# Sequence Variation in a Nanobody Directed at a Fic Family Protein

The target was a Fic family protein, possibly a single domain of it. Many Fic proteins are known for attaching AMP to other proteins. The binder was a nanobody of 114 residues. Its residues are numbered sequentially along the chain, not by an antibody scheme.

Target sequence: MIIPSEEEIIFINKKLGYNTINIGNIEFLTSKLRSMRLGEDEKRNIAKVAGNLWFSLVSLHPFSDGNKRTATEVVRYFLELNNYRLEMPSNGIIYISLKIANGDITLNNLIDIIHSKLVKVK

Starting nanobody sequence: QVQLVESGGGLVQAEGSLRLSCLVSGDTSDFLLRGWYRQAPGKQREFVARITLDGDTNYADSVRGRFTISKDNSKKTLYLQMGSLQPEDTAVYYCRLLYLREYWGQGTQVTVSS

Predicted structure:
């Protein structure tokens, strides 16, 4: 499993036209991902990491603006690195990001939704 | 503007080898991923290989162990070394840049005869 680096996450945010305001929140997230206990199910493991990326980048507000957009592009990048795609329309992705920002979805429910929409790229 | 020019395609016998090149011109500082995709007649375009800016690689299961993606940043060139070619590898091969924008090359034909 290939996980995006702190530098790659910051790179994505900068190229979307935004600025980093809390590098410590990005370092915390990447440290958490590297220490996660993962099982034998690859698809479930991918969903867990994607869920943590999405949830944390929206919730921790590491950037001055565009946290939701940065989070979704980082998740798409992570999935591409690992030969997965999220089979979800753009309005569904925006809706989920809004639910995360409003506190209307749990991390575990997000992981389950991602898992149900993951497709392995053959 | 970014431009992608593939070369190195052609006709080769089964078990043969080819090296595809993709020359990238323009400002590419905005891309994290480079890759190769292919489209056989009557099929959807499919992933072949990709490489990150840091050099991490990934492959489709159908080509793993036979194909090698690489890049030369000084020459702004992406490569696909294709070995142990089979008739099923016959396709138009495209190079692609992505994250965050997406660009495709024009494609180069690879034909593997039995």
């Amino acid at each position: 499993m290939i996980i995006p680096s702190e530098e790659e996450i910051i790179f994505i945010n900068k190229k979307l036209g935004y600025n980093t305001i809390n590098i410590g929140n990005i370092e915390f997230l990447t440290s958490k991902l590297r220490s996660m206990r993962l099982g034998e199910d690859e698809k479930r493991n991918i969903a867990k990491v994607a869920g943590n990326l999405w949830f944390s980048l929206v919730s921790l507000h590491p950037f001055s603006d565009g946290n939701k957009r940065t989070a979704t592009e980082v998740v798409r990048y992570f999935l591409e690195l690992n030969n997965y795609r999220l089979e979800m329309p753009s309005n569904g992705i925006i809706y989920i990001s809004l639910k995360i920002a409003n506190g209307d979805i749990t991390l575990n429910n997000l992981i389950d939704i991602i898992h149900s929409k993951l497709v392995k790229v053959k | 503007q970014v431009q992608l020019v593939e070369s190195g395609g052609g006709l080769v016998q089964a078990e043969g080898s080819l090296r595809l090149s993709c020359l990238v011109s323009g400002d590419t500082s905005d891309f994290l991923l480079r890759g190769w995709y292919r489209q056989a007649p009557g099929k959807q375009r499919e992933f072949v290989a990709r490489i990150t800016l840091d050099g991490d690689t990934n492959y489709a299961d159908s080509v793993r162990g036979r194909f090698t993606i690489s890049k030369d940043n000084s020459k702004k060139t992406l490569y696909l070394q294709m070995g142990s070619l089979q008739p099923e590898d016959t396709a138009v091969y495209y190079c692609r840049l992505l994250y965050l924008r997406e660009y495709w090359g024009q494609g180069t034909q690879v034909t593997v005869s039995s």

The structures and the judgments of binding alike were computed from predicted models, not measured, so whether any of these designs really binds is unknown.

In the starting model, the nanobody sat on a largely helical surface of the target. One part was greasy, with F11, I12, L16 and Y77. Around it lay charged residues: the acids E8, E73 and E80, and the bases K15 and R76. In CDR1, binder L32 and L33 covered the greasy part, while D30 paired with target K15. In CDR2, binder R50 and N58 reached target E80, L81 and N83, and D54 lay near E8, a like charge. In CDR3, binder R96 paired with target E80, and Y99 and L100 packed against the helices.

Each variant below was compared with the parent sequence, meaning the best design up to that point.

## 1. Y99H

The first substitution exchanged the CDR3 tyrosine Y99 for histidine. The variant was a poorer predicted binder, and the parent sequence was retained. Y99 had packed against target R76, Y77 and E80 and hydrogen-bonded to the backbone of R76. The position of H99 could not be modelled with confidence, but its smaller ring probably filled this space less well.

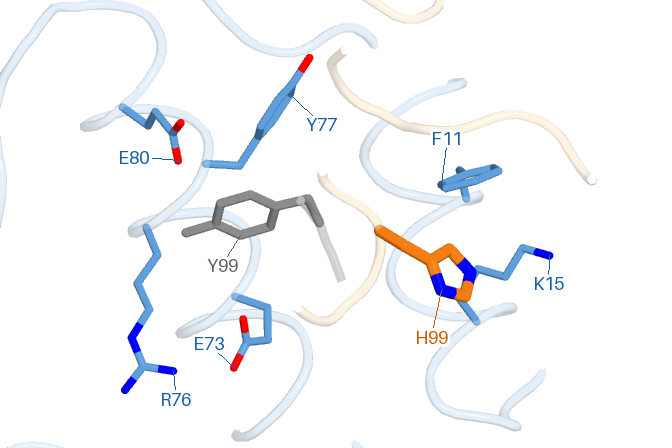
Close-up of Y99H near target R76, Y77 and E80, with the old side chain in gray, the new one in orange and target residues in blue. Only one of the repeated predictions is pictured each time, with dashes for its possible hydrogen bonds; some don't hold up in repeat predictions, and the text doesn't count them.

## 2. L32W and R50Q

This variant joined L32W in CDR1 to R50Q in CDR2. Predicted binding was far weaker, and the parent sequence stayed in place. L32 had packed against target E8, F11, I12 and Y77. R50 had formed a salt bridge with E80 and hydrogen bonds to the E80 backbone and to N83. Neither new side chain was placed reliably. Glutamine cannot supply arginine's positive charge, a likely cost, although the pair did not show how much each substitution contributed.

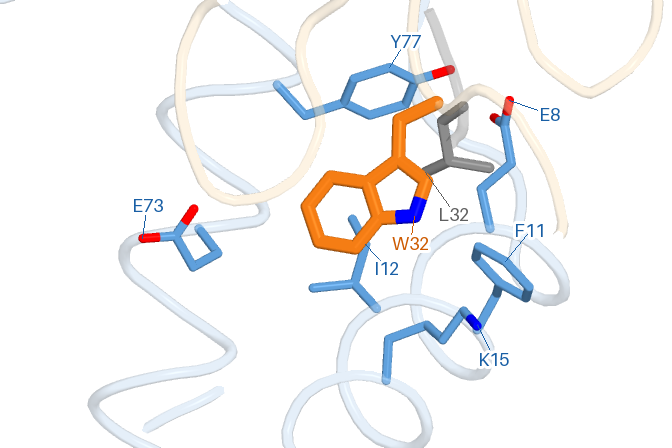
Close-up of L32W with target E8, F11, I12 and Y77.

## 3. S29N, D30R and L33D

Three CDR1 substitutions were made together: S29N, D30R and L33D. The variant was expected to be a much weaker binder and was not carried forward. D30 had formed a salt bridge with target K15, L33 had packed against Y77 and E80, and S29 had made only slight contact with F11 and K15. No trustworthy new contacts were available. Arginine near K15 and aspartate near E80 would both set like charges together, which may explain the loss, but the effects were not separated.

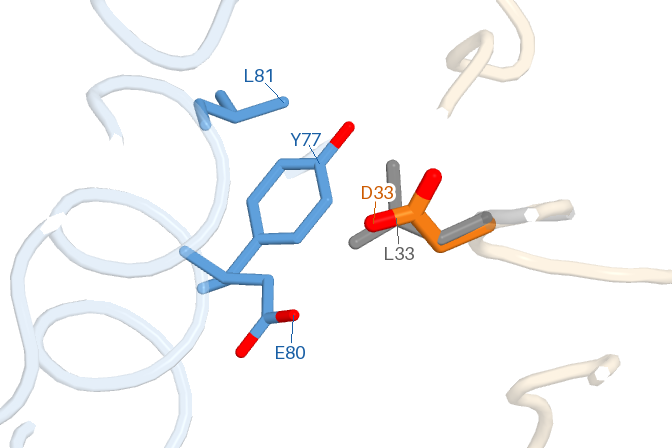
Close-up of L33D, laid onto the earlier design's pose, with target Y77, E80 and L81.

## 4. S29D and L32F

Here S29D was combined with L32F, again in CDR1. The pair was computed to be strongly unfavorable, leaving the parent sequence unchanged. S29 had only grazed target F11 and K15, whereas L32 sat among E8, F11, I12 and Y77. The new contacts were too uncertain to read. Phenylalanine is greasy like leucine but bulkier, so a poor fit is possible; an acid near K15 offers no obvious reason for harm.

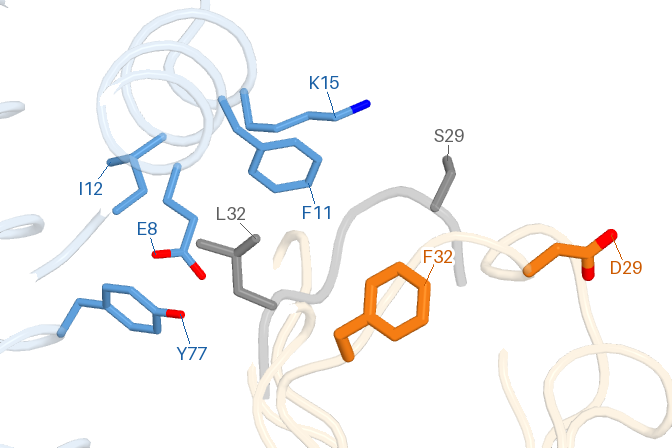
Close-up of L32F and S29D, laid onto the earlier design's pose, with target E8, F11, I12, K15 and Y77.

## 5. L33I, T57I and N58D

This variant carried L33I in CDR1 with T57I and N58D in CDR2. It was predicted to be harmful, and the parent sequence was kept. L33 had packed against target Y77 and E80, N58 had hydrogen-bonded to N83 and the backbone of L81, and T57 had made minor contact with I2. The replacements could not be located with confidence. Isoleucine's different branching may have suited the L33 site less well, but any of the three could have been responsible.

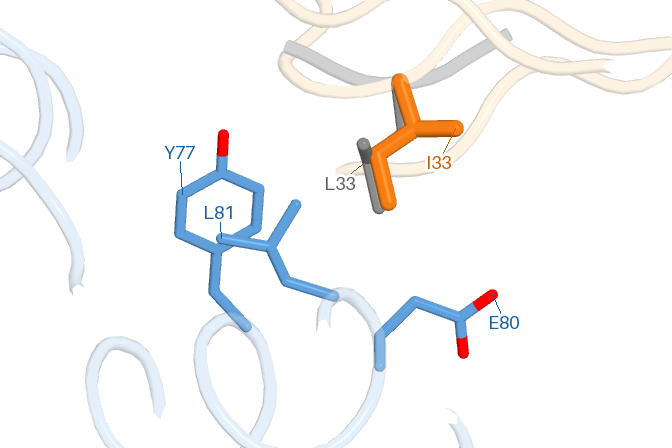
Close-up of L33I with target Y77, E80 and L81.

## 6. R50Q

R50Q was now tested alone. Predicted binding again fell by a large margin, so the parent sequence stood. The arginine's salt bridge with target E80 and its hydrogen bonds to N83 and the E80 backbone were no longer supported by a confident model. Glutamine is polar but uncharged, which suggests that the positive charge mattered in this pose. This substitution was damaging without L32W, whose own share in the earlier pair remained unknown.

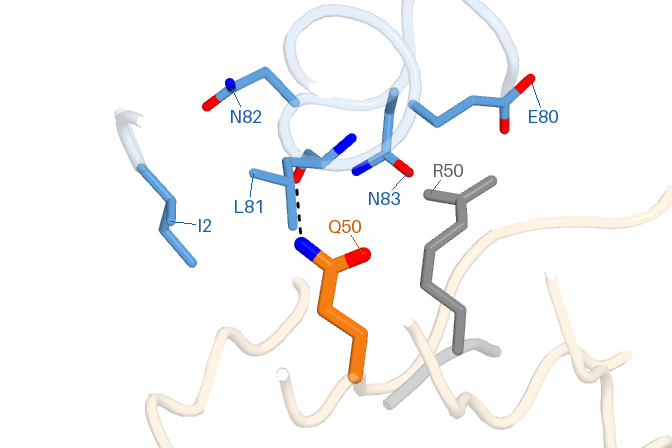
Close-up of R50Q with target I2, E80, L81, N82 and N83.

## 7. R50E

The same CDR2 arginine was next replaced by glutamate. R50E was a far poorer predicted binder, and the parent sequence was not altered. Where R50 had paired with target E80, E50 would bring a second negative charge. Repulsion is the likely reason, though the new side chain had no dependable placement.

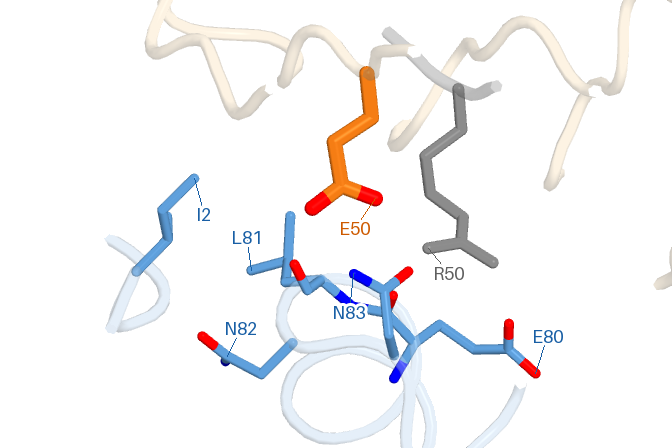
Close-up of R50E with target E80, L81, N82 and N83.

## 8. Y99D

At CDR3 position 99, tyrosine was exchanged for aspartate. Predicted binding was stronger, and Y99D became part of the parent sequence. The tyrosine's contacts with target R76, Y77 and E80 gave way to a salt bridge between D99 and K15. Binder D30 lost its own pairing with K15, S29 gained a hydrogen bond to it, L53 moved against E8 and F11, and R50 no longer packed against E80. The new pairing of opposite charges probably helped, alongside this wider shift.

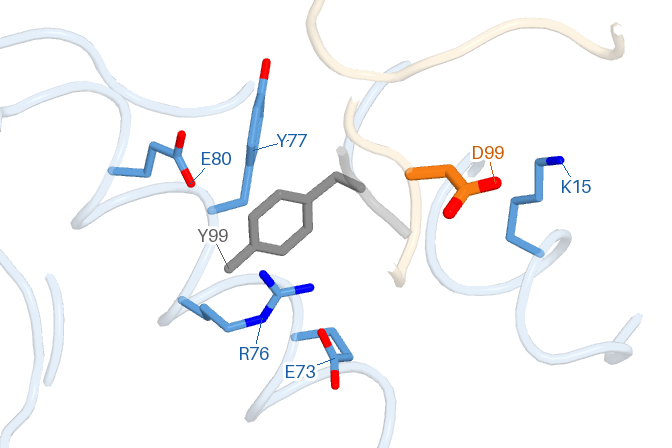
Close-up of Y99D with target K15, E73, R76, Y77 and E80.

## 9. T28S and T57I

T28S in CDR1 was paired with T57I in CDR2. The pair was computed to be favorable, and both substitutions were carried forward. Neither position had a steady target contact before or after. Elsewhere, binder L53 gained packing against target E7, and L100 against I12. Those gains accompanied the better prediction, but the contacts do not explain how the two substitutions produced them, or which one mattered.

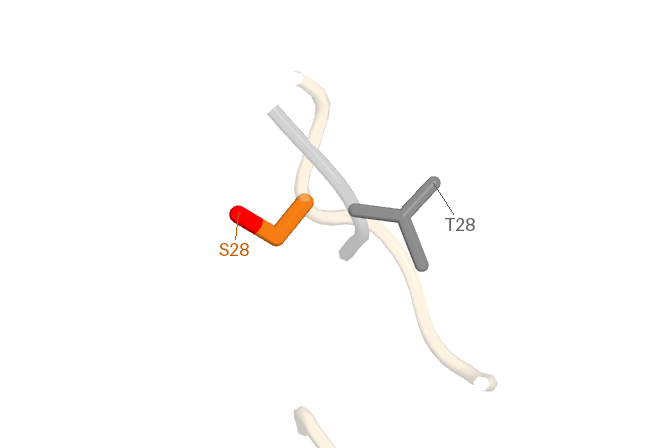
Close-up of T28S, with no target residue close enough to be drawn.

## 10. T52S and R96W

This variant combined T52S in CDR2 with R96W in CDR3. It was expected to be a far weaker binder, and the parent sequence remained as it was. R96 had formed a salt bridge with target E80; W96 packed against E80 but could not replace the charge pairing, a probable cause of the loss. S52 kept slight contact with E8 and Y77 but not L81. Binder L53 also lost its packing against E7, and L100 against I12. The share due to T52S was not isolated.

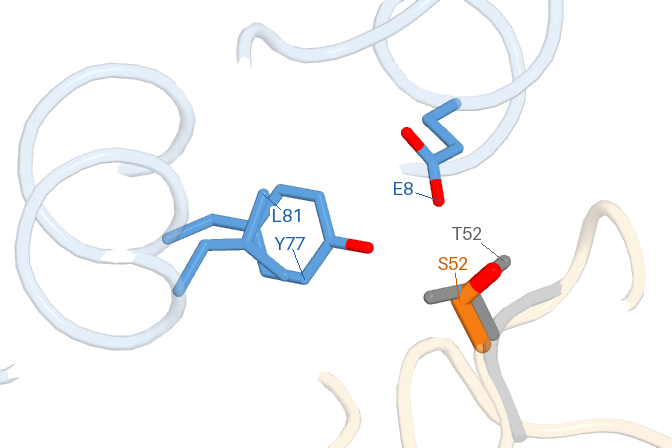
Close-up of T52S with target E8, Y77 and L81.

## 11. D54S

D54S replaced a CDR2 aspartate with serine. The variant was a better predicted binder and became the new parent sequence. D54 had hydrogen-bonded to target S5 but lay close to the acids E7 and E8. S54 instead hydrogen-bonded to E8, as did the T52 side chain and the L53 backbone. Removing a negative charge from an acidic patch plausibly accounts for the gain.

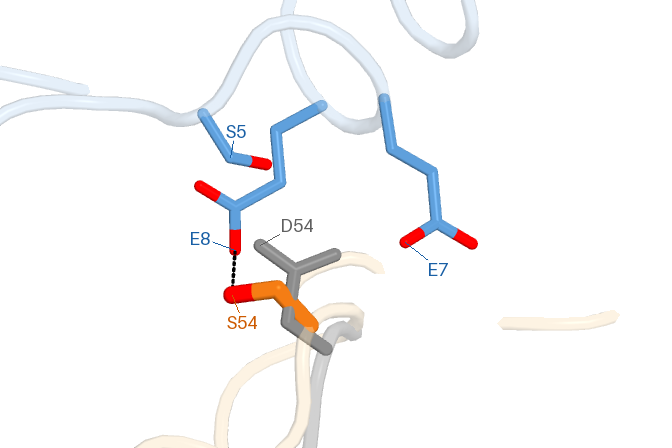
Close-up of D54S with target S5, E7 and E8.

## 12. N58D

The CDR2 substitution N58D was made alone. It was predicted to be harmless, with binding about the same, and the parent sequence was kept. In this pose N58 merely brushed target I2, and so did D58. With so little contact at stake, the small effect is unsurprising.

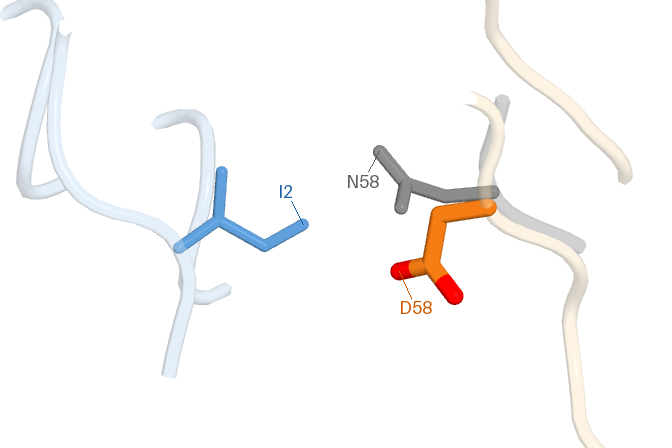
Close-up of N58D with target I2.

## 13. T52I and S54N

T52I and S54N changed two nearby CDR2 positions. Predicted binding was weaker, and neither substitution was retained. T52 and S54 had each hydrogen-bonded to target E8. I52 made only light contact with E8, Y77 and L81, while N54 came near E7 without a listed hydrogen bond. The L53 backbone bond to E8 and the packing of L33 against Y77 also disappeared, despite a new bond from Y37 to E80. Loss of polar contact with E8 is the likeliest reason, shared between the two.

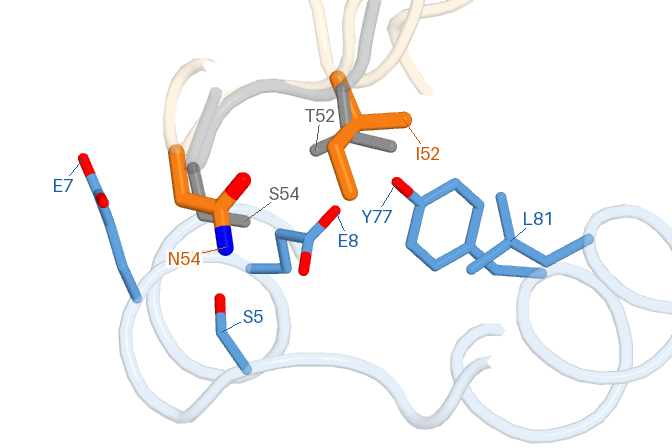
Close-up of T52I and S54N with target S5, E7, E8, Y77 and L81.

## 14. L32V

L32V shortened the central CDR1 leucine. Although modest in size, the substitution was computed to be strongly unfavorable, and the parent sequence was preserved. V32 kept its packing against target E8, F11 and Y77 and its backbone hydrogen bond to Y77, but lost I12. Binder L100 also lost I12, and D99 its packing against F11. Valine's smaller side chain probably left the greasy surface less well filled.

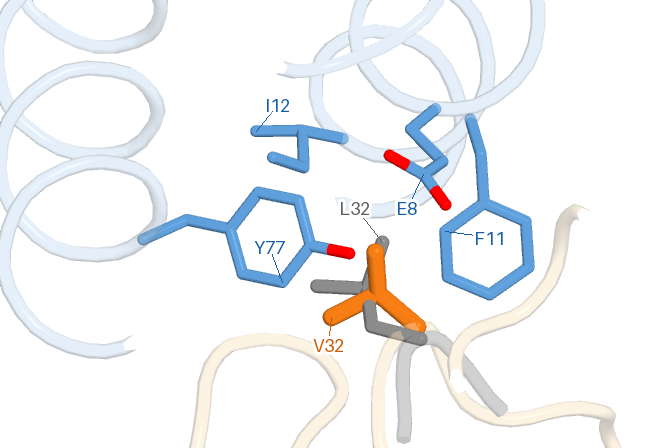
Close-up of L32V with target E8, F11, I12 and Y77.

## 15. L32K, S54K and N58Y

L32K in CDR1 was joined by S54K and N58Y in CDR2. Predicted binding was much weaker, so the parent sequence was left alone. L32 had packed among target F11, I12 and Y77, S54 had hydrogen-bonded to E8, and N58 had touched I2 lightly. No new placement was dependable. A charged lysine probably suited the greasy L32 site poorly, even with E8 nearby, but the three effects remained tangled.

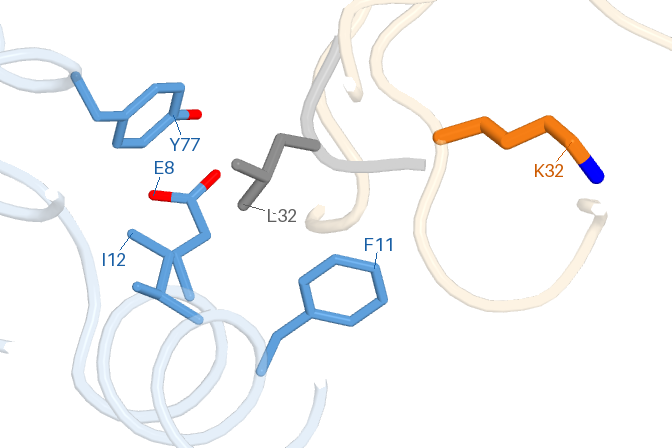
Close-up of L32K, laid onto the earlier design's pose, with target E8, F11, I12 and Y77.

## 16. L32V, D99S and L100F

L32V returned alongside two CDR3 substitutions, D99S and L100F. The combination was a far poorer predicted binder and was set aside. D99 had paired with target K15, and L100 had packed against I12, K15, L16 and E73. The replacements were not confidently positioned. L32V had already been severely harmful alone, so it may account for much of the loss; serine also lacks the charge to pair with K15. The effect of L100F could not be judged.

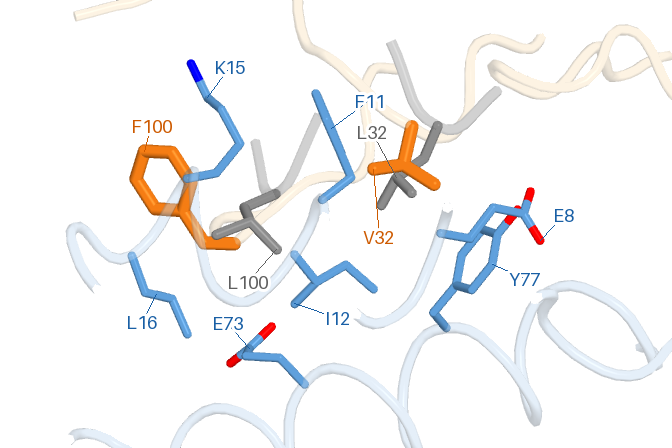
Close-up of L100F and L32V with target F11, I12, K15, L16, E73 and Y77.

## 17. D56K, L98Y and E102D

D56K in CDR2 was combined with L98Y and E102D in CDR3. The variant was expected to be a stronger binder, and all three substitutions entered the parent sequence. K56 made slight contact with target I2, where D56 had no steady contact. Y98 gave up packing against Y77 for a faint touch on E73, and position 102 had no steady contact either way. These contacts do not explain the gain, nor can it be assigned to one substitution.

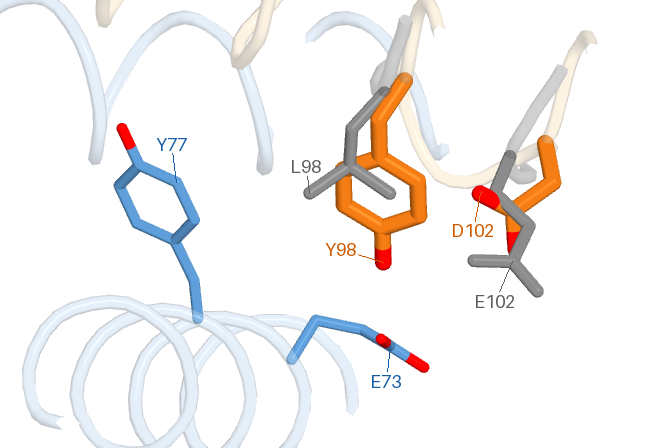
Close-up of L98Y and E102D with target E73 and Y77.

## The final sequence and what the target wants

The last variant was the overall best, and predicted binding was far stronger than for the starting nanobody.

Final nanobody sequence: QVQLVESGGGLVQAEGSLRLSCLVSGDSSDFLLRGWYRQAPGKQREFVARITLSGKINYADSVRGRFTISKDNSKKTLYLQMGSLQPEDTAVYYCRLYDLRDYWGQGTQVTVSS

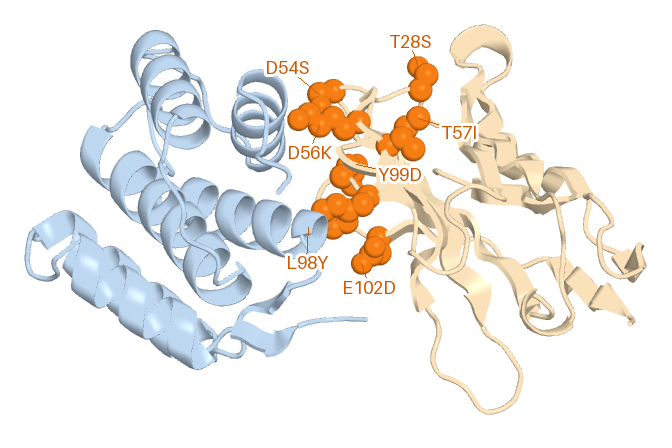
The whole final complex, with the target in pale blue, the binder in pale orange and the side chains that differ from the start as orange spheres.

The predictions favor a greasy centre framed by well-matched charges. Binder L32 carried that centre against target F11, I12 and Y77. Valine alone was severely harmful there, and variants containing tryptophan, phenylalanine or lysine also failed to improve the prediction. Leucine also appears suitable at 33, 53 and 100, although position 53 was never varied and the others were changed only in combinations.

At position 99, an acid facing target K15 was favored over tyrosine, while histidine was disfavored. At 96, arginine paired with target E80, and its loss coincided with a large predicted penalty, though T52S was also present. R50 was important in the starting pose, but it was not among the main contacts of the final model.

Near target E7 and E8, small hydroxyl-bearing side chains at 52 and 54 are favored, with serine preferred to aspartate at 54. Position 58 tolerated aspartate once the pose had shifted. The predictions advise against adding negative charge beside E7, E8 or E80, and against trimming L32 or giving it a charge. The gains that came with changes at 28, 56, 57, 98 and 102 are best treated as unexplained, not as rules.